Designing a minibinder for a Campylobacterales cyclic nucleotide-binding domain protein

The target is a cyclic nucleotide-binding domain-containing protein from Campylobacterales. Its sequence, which may cover just one domain, is: MKINNDEIFESLNKTMNSYFPISKTTWEEFKKICKIRTIKKNEYAFDMYDKVNAISFVYSGLFRTFIINEKGEEYTKNFFWETRFYGPMVALLTNTPITSIVQALEDSIVVDIQHDKYREILAKYDDLKMYHILYLEKHWIMQKDDNGYSLVLEDAKQRYERFKKEFEHIISRLSQYQIASYLGISPTHLSRIRKES

The site is mostly helical, with hydrophobic side chains lying among charged ones. The binder has 84 residues and starts as: MTAEEVLERYPSLRRVVRSIISSPAFASRDLAEAERELFERARRRLAEGMTEREVRHELLLGLLDAELEFWDAVKARAGGGASS

Predicted starting complex, target first:
């Protein structure tokens, strides 16, 4: 498999600039702390507890984050696809532990960003700080509150309709099990809801 | 405008303040007191003519700087592990 580093970093740069303009100086320093990595379908991106020191940009592929309860039941928390970041970016703004398992759902290419080094350049560059808070505002603050609200106040059909809008870009890439796990319902229940559409 | 009116009128500021008090940088603080101080700051900045978006971003930048300082302090103490 041939990997074009220039195309990968161009995608990362374009994504960051879509949130806030990033100067050439800031970009050059940020790029130095980045490493490209491939991950096979169904493999774990890293042990989140041992790898709390990395944030990862998805260049290509699809990931889920999930937790496992004491009974071995999986609860899917989120999905990450092209142009999204997973990892402890949220930990800079919250006391929420990063306890989720991250698994590739497709053969994937990511850019790993070392968290300690990222913090160092965040301290130096105001444009990077603006990028950082705008990304988290959009994806963490707004999305997290809506998901909590949904589980308490919406029925399963309402949650499915909202899911289709939110995840329209990747829904065809997800299995029935993965969708049902995210919605907190059985695959059988999801099948009934989908037939009623 | 009162702090209570800020809470009711600006749900995005409420979300940001609640995210801030969840940070490890605030773990040793009285959360109710910290929440009140942040809402009073937001009220003041709105009264000074800042928009909701500007206040939100100012609060988030303040949190980011506080967390960077917090993590620097943790890193400085790490001789054989982090302390809290």

Binder helix 4 runs across the site, reaching target Leu93, Arg119, Ile133 and Glu137, while helix 2 lies beside target Trp140. All mutations are in the binder, and all residues numbered 90 or above are the target's. Every structure and binding verdict here is a prediction from a computed model, not a measurement.

How would you characterise the effect of asparagine in place of Ala78? Very unfavourable: predicted binding suffers greatly. Ala78, on helix 4, has no lasting contact with the target, yet the variant cannot be placed on the site with confidence. The contacts do not explain this, and the starting design remains the running best.

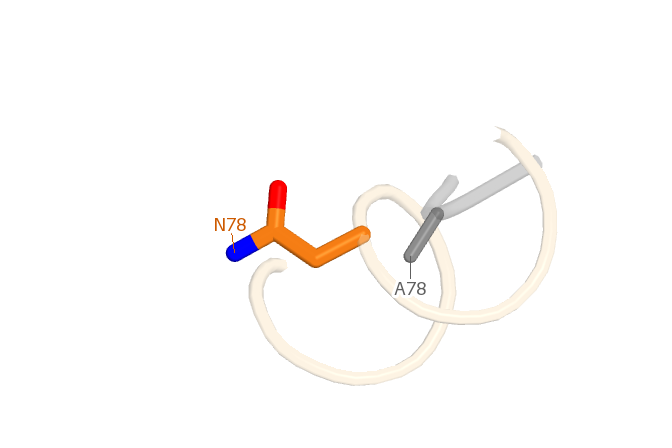
Asparagine (orange) in place of Ala78 (gray), laid onto the earlier pose, with no target residue (blue in other close-ups) near enough to draw. In every panel, a dashed line is a polar contact in that particular model; some don't hold up in repeat predictions, and the text doesn't count them.

Does phenylalanine in place of Leu64 weaken or strengthen binding? It weakens predicted binding sharply. Leu64, on helix 4, nestles against target Leu122, Lys129 and His132, and with phenylalanine no reliable binding arrangement emerges. Both side chains are hydrophobic, so the ring's size or shape is the likely problem.

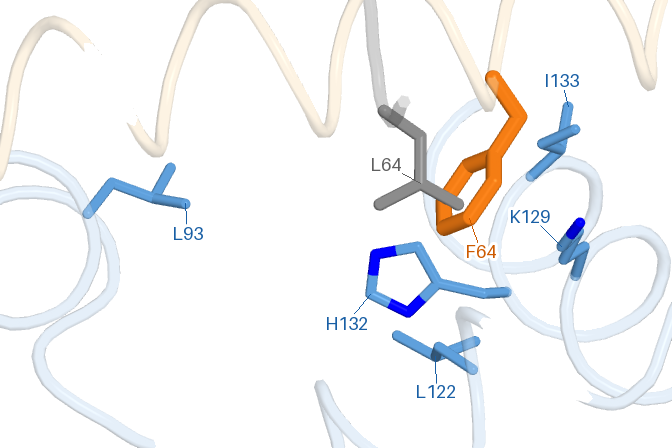
Phenylalanine in place of Leu64, among target Leu93, Leu122, Lys129, His132 and Ile133.

Tighter or looser binding with tyrosine in place of Glu67? Much looser, by prediction. This helix 4 glutamate only grazes target Ala91, Leu92 and Leu93, and the tyrosine variant has no dependable position on the target. There may be too little room for a rigid ring, so Glu67 stays.

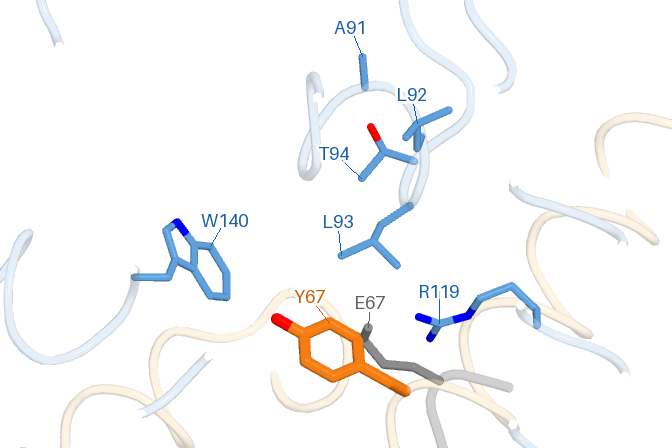
Tyrosine in place of Glu67, near target Ala91 to Thr94, Arg119 and Trp140.

What is the effect of tyrosine in place of His57 together with arginine in place of Asp72? Favourable: predicted binding improves, and both helix 4 mutations enter the running best. His57 rests on target Ile133 and Leu134 and hydrogen-bonds to Glu137. Tyrosine gives up that bond but extends the packing to Met130, which plausibly suits this hydrophobic patch. Arg72 brushes target Ala123, where aspartate has no consistent partner. The whole binder also shifts, bringing its Phe70 onto target Leu93 and breaking the salt bridge from its Lys75 to Glu120. Neither mutation can be credited alone.

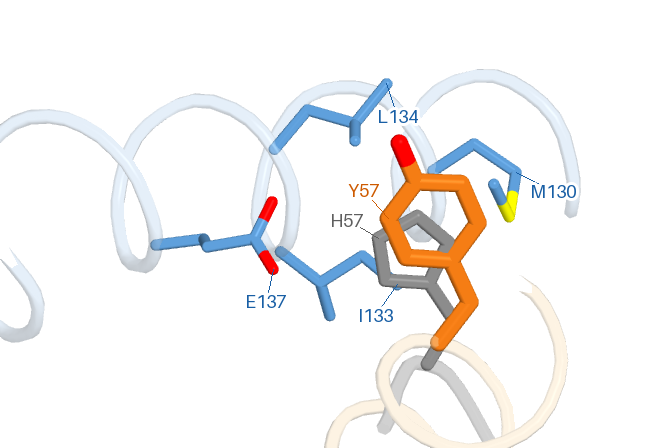
Tyrosine in place of His57, with target Met130, Ile133, Leu134 and Glu137.

Do aspartate in place of Val16 and isoleucine in place of Phe70 weaken or strengthen binding? They weaken it greatly in the model, and neither is kept. On helix 2, Val16 lightly touches target Ile141 and Met142, while aspartate only skims Ile141. On helix 4, Phe70 lies against target Leu93 and Thr94, whereas isoleucine scarcely reaches Leu93. A charge beside hydrophobic residues and the reduced packing could both hurt, but this step cannot separate them.

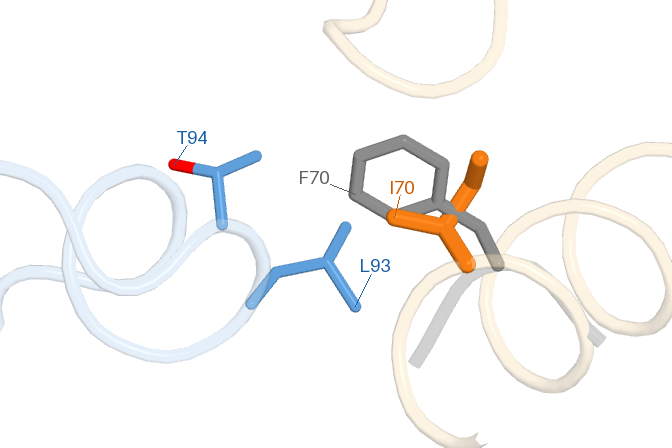
Isoleucine in place of Phe70, beside target Leu93 and Thr94.

Is binding tighter or looser with phenylalanine in place of Ser19? Much tighter, as computed, and this becomes the running best. Serine, on helix 2, meets only target Ile141, while phenylalanine spans Leu136, Trp140 and Ile141. Its ring probably fills a hydrophobic space that the small, polar serine leaves open. Elsewhere, binder Glu67 gains a salt bridge to target Arg119.

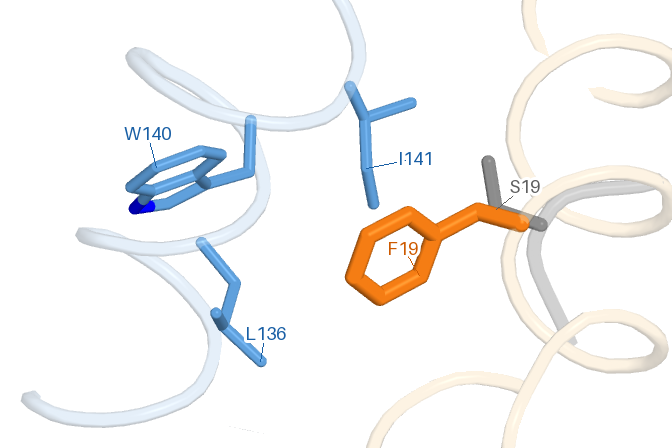
Phenylalanine in place of Ser19, with target Leu136, Trp140 and Ile141.

How does asparagine in place of Ala78 affect this running best? The effect is neutral: predicted binding is about the same, and alanine stays. Ala78 now just reaches target Asn95, while asparagine holds no steady contact. The same mutation is very costly in the starting design, so a result need not transfer between backgrounds.

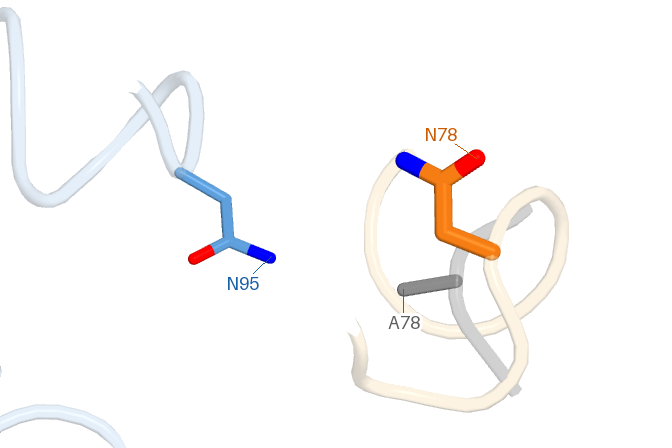
Asparagine in place of Ala78, near target Asn95.

Do leucine in place of Phe19 and valine in place of Leu61 weaken or strengthen binding? They weaken modelled binding severely, so both are dropped. Leu19 keeps target Ile141 but loses Leu136 and Trp140. On helix 4, Val61 keeps target Ile133 but loses Met130. Both replacements are hydrophobic but smaller, which suggests that reach matters, though the share of each is unknown.

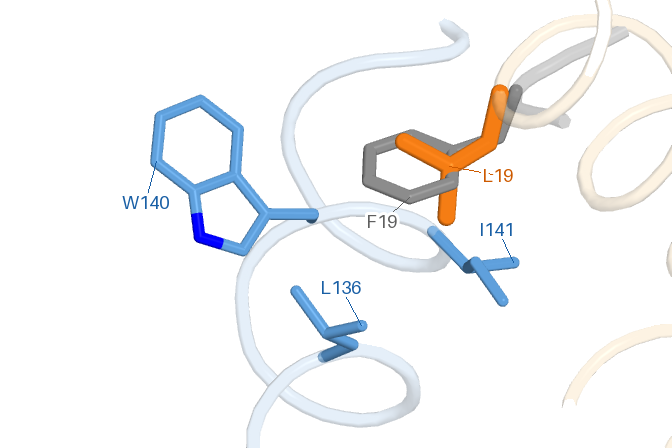
Leucine in place of Phe19, with target Leu136, Trp140 and Ile141.

Tighter or looser with tyrosine in place of Leu60? Far looser, the prediction says. Leu60 sits on helix 4 against target Ile133 and Ile141, and the variant yields no trustworthy complex. A larger ring with a polar tip may not fit this central hydrophobic spot.

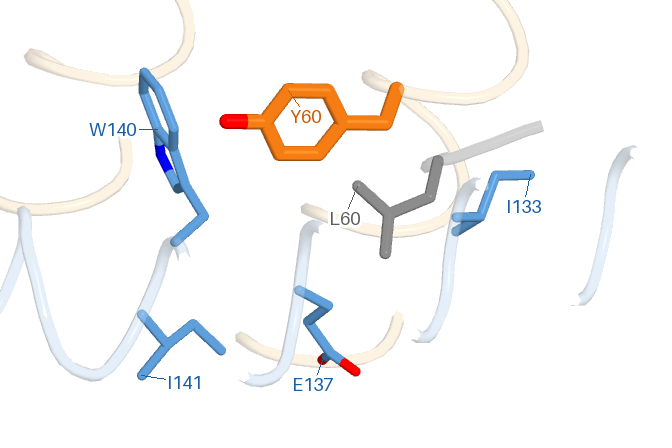
Tyrosine in place of Leu60, among target Ile133, Glu137, Trp140 and Ile141.

How would you describe the effect of tyrosine in place of Arg15 plus asparagine in place of Arg56? Strongly unfavourable: computed binding suffers badly. Arg15, on helix 2, only brushes target Ile141 and Met142, while Arg56, on helix 4, forms a salt bridge with Glu137. With both replaced, the binder's placement becomes uncertain. Losing the charge pair is a plausible cause, but the tyrosine may contribute too. Both arginines stay.

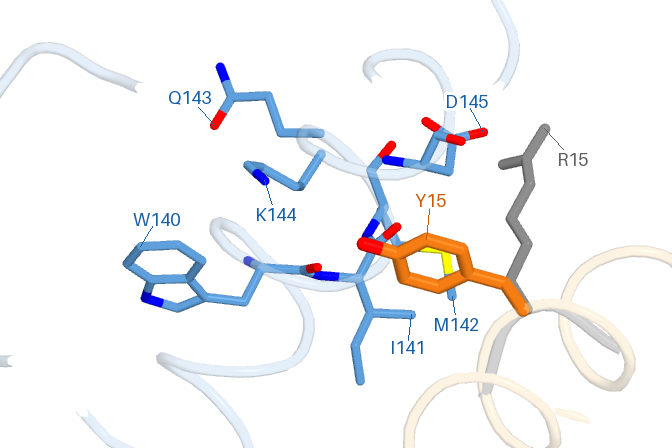
Tyrosine in place of Arg15, laid onto the earlier pose beside target Trp140 to Asp145.

Do glutamate in place of Phe70 and valine in place of Lys75 weaken or strengthen binding? They weaken predicted binding, and the running best stands. Phe70 covers target Leu93 and Thr94, and Lys75, further along helix 4, forms a salt bridge with Asp116. Neither replacement keeps a stable contact. The cost could come from the lost hydrophobic packing, the lost charge pair or both.

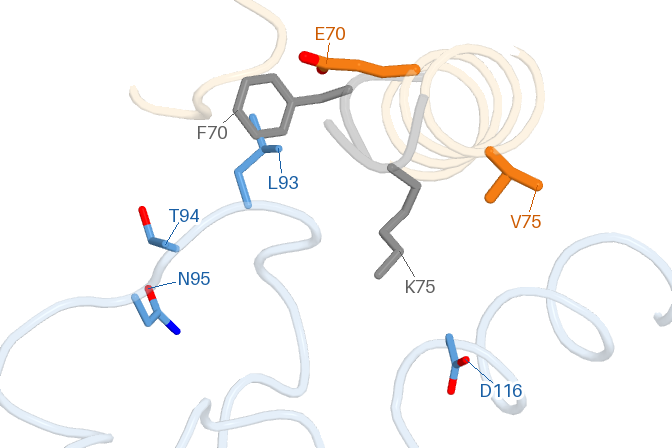
Glutamate in place of Phe70 and valine in place of Lys75, with target Leu93, Thr94, Asn95 and Asp116.

Tighter or looser binding with tryptophan in place of Phe19? Much looser in the model, so phenylalanine stays. Tryptophan meets the same target residues, Leu136, Trp140 and Ile141. Elsewhere, binder Glu67 loses its salt bridge to Arg119 while Asp65 gains one to Lys129. These contacts do not account for so large a drop; perhaps the double ring is too bulky to sit comfortably.

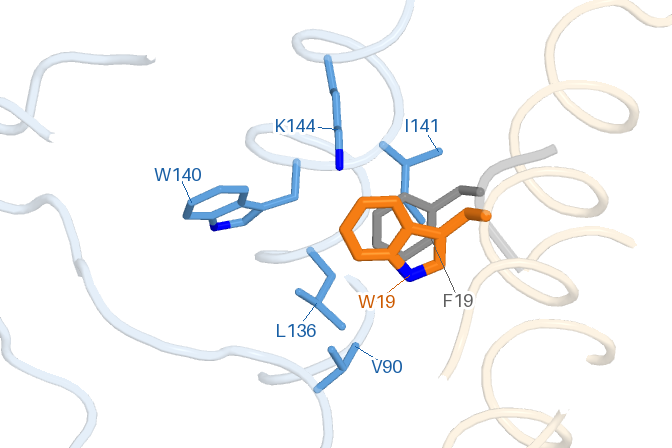
Tryptophan in place of Phe19, with target Val90, Leu136, Trp140, Ile141 and Lys144.

What effect does proline in place of Arg56 have? A very unfavourable one: predicted binding falls steeply, and no convincing bound arrangement remains. Proline cannot form arginine's salt bridge with target Glu137, and it lacks the backbone hydrogen that a helix uses for bonding. It may therefore both remove a contact and distort helix 4.

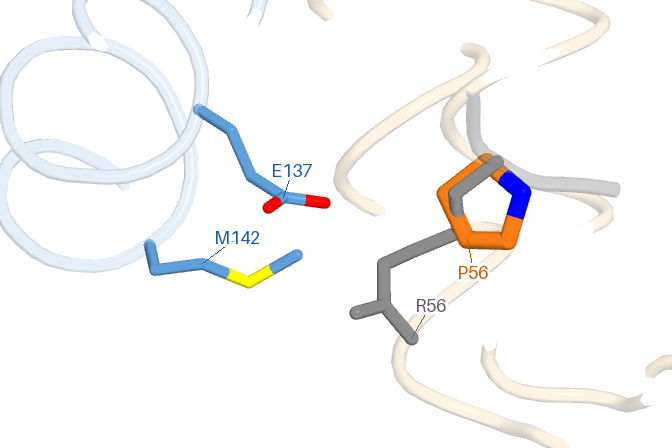
Proline in place of Arg56, laid onto the earlier pose near target Glu137 and Met142.

Does alanine in place of Met50 weaken or strengthen binding? Neither; predicted binding is about steady, and methionine is retained. Position 50 lies in a binder loop, where neither side chain engages the target consistently. The salt bridge from binder Glu67 to target Arg119 disappears, which suggests that it is dispensable.

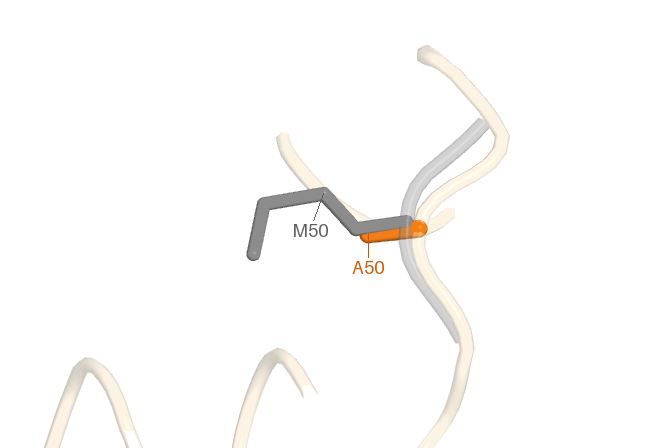
Alanine in place of Met50, with no target residue close enough to draw.

Is binding tighter or looser with asparagine in place of Phe70? Looser, as modelled, so Phe70 stays. The ring presses on target Leu93 and Thr94, whereas asparagine makes only glancing contact with Leu93. This step isolates position 70, and it suggests that a small polar side chain is a poor substitute for hydrophobic bulk there.

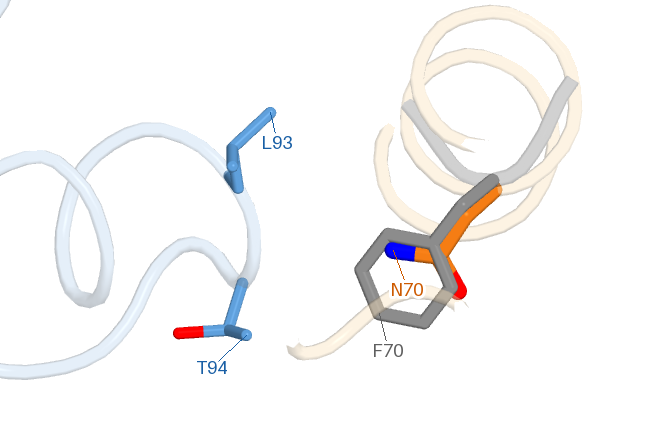
Asparagine in place of Phe70, beside target Leu93 and Thr94.

How would you characterise proline in place of Leu64? Highly unfavourable: expected binding suffers greatly. Leucine fits against target Leu122, Lys129 and His132, while the proline variant cannot be positioned reliably. Proline probably disrupts helix 4 as well as removing that packing. Taken with the phenylalanine result, this points to a position with strict demands on shape.

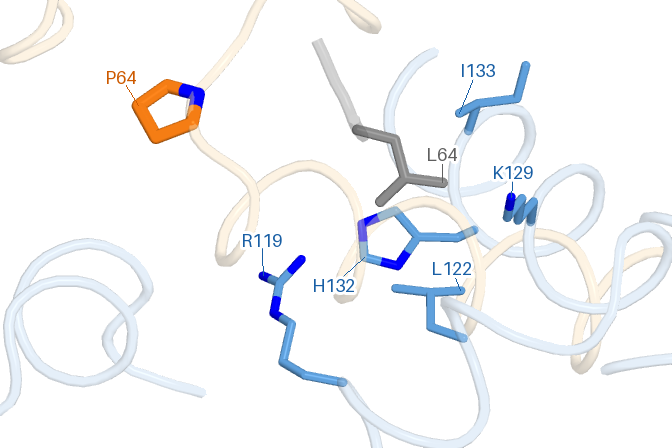
Proline in place of Leu64, laid onto the earlier pose among target Arg119, Leu122, Lys129, His132 and Ile133.

Do tyrosine in place of Phe19 and methionine in place of Phe70 weaken or strengthen binding? Neither; computed binding holds roughly level, and the running best is unchanged. Methionine, flexible and hydrophobic, preserves the contacts with target Leu93 and Thr94. Tyr19 retains target Ile141 but not Leu136 or Trp140, and binder Trp71 picks up Glu120. Leu19 loses the same contacts in a far poorer variant, so contacts at position 19 alone do not explain the outcomes. A single aromatic ring may simply be a suitable size.

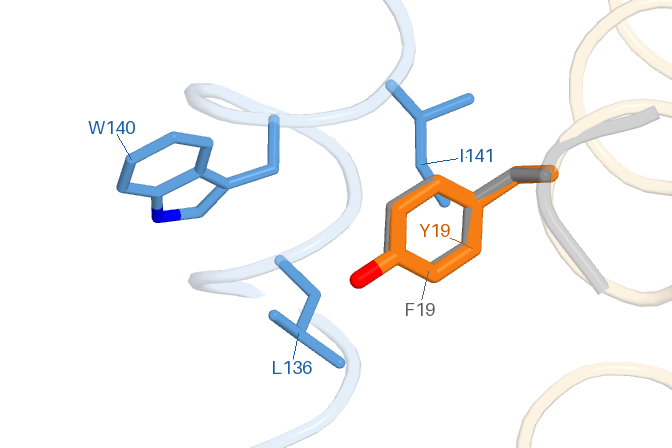
Tyrosine in place of Phe19, with target Leu136, Trp140 and Ile141.

The best design overall carries phenylalanine in place of Ser19, tyrosine in place of His57 and arginine in place of Asp72. It is predicted to bind far better than the start, with a confidently modelled interface. Its sequence is: MTAEEVLERYPSLRRVVRFIISSPAFASRDLAEAERELFERARRRLAEGMTEREVRYELLLGLLDAELEFWRAVKARAGGGASS

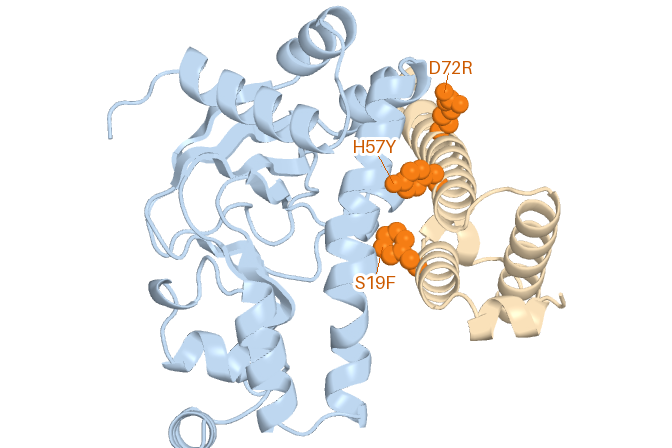
The final complex, with the target pale blue, the binder pale orange and the side chains that differ from the start as orange spheres.

For this target, the predictions favour closely fitted hydrophobic side chains flanked by charge pairs. The clearest gain is phenylalanine at binder position 19, against target Leu136, Trp140 and Ile141. On helix 4, they favour leucines at 60 and 64 and a large hydrophobic residue at 70, over target Leu93 and Thr94. Tyrosine at 19 and methionine at 70 are tolerated together. Binder Tyr57 and Leu61 cover target Met130 and Ile133, though their support comes from paired mutations. Positive charges at 56 and 75 complement target Glu137 and Asp116, and binder Trp71, never varied, lies against Asp116 and Arg119.

The predictions argue against aromatic rings at 60, 64 and 67, tryptophan or serine at 19, polar residues at 70 and proline within helix 4. Hydrophobic bulk appears to help only where the target has room for it.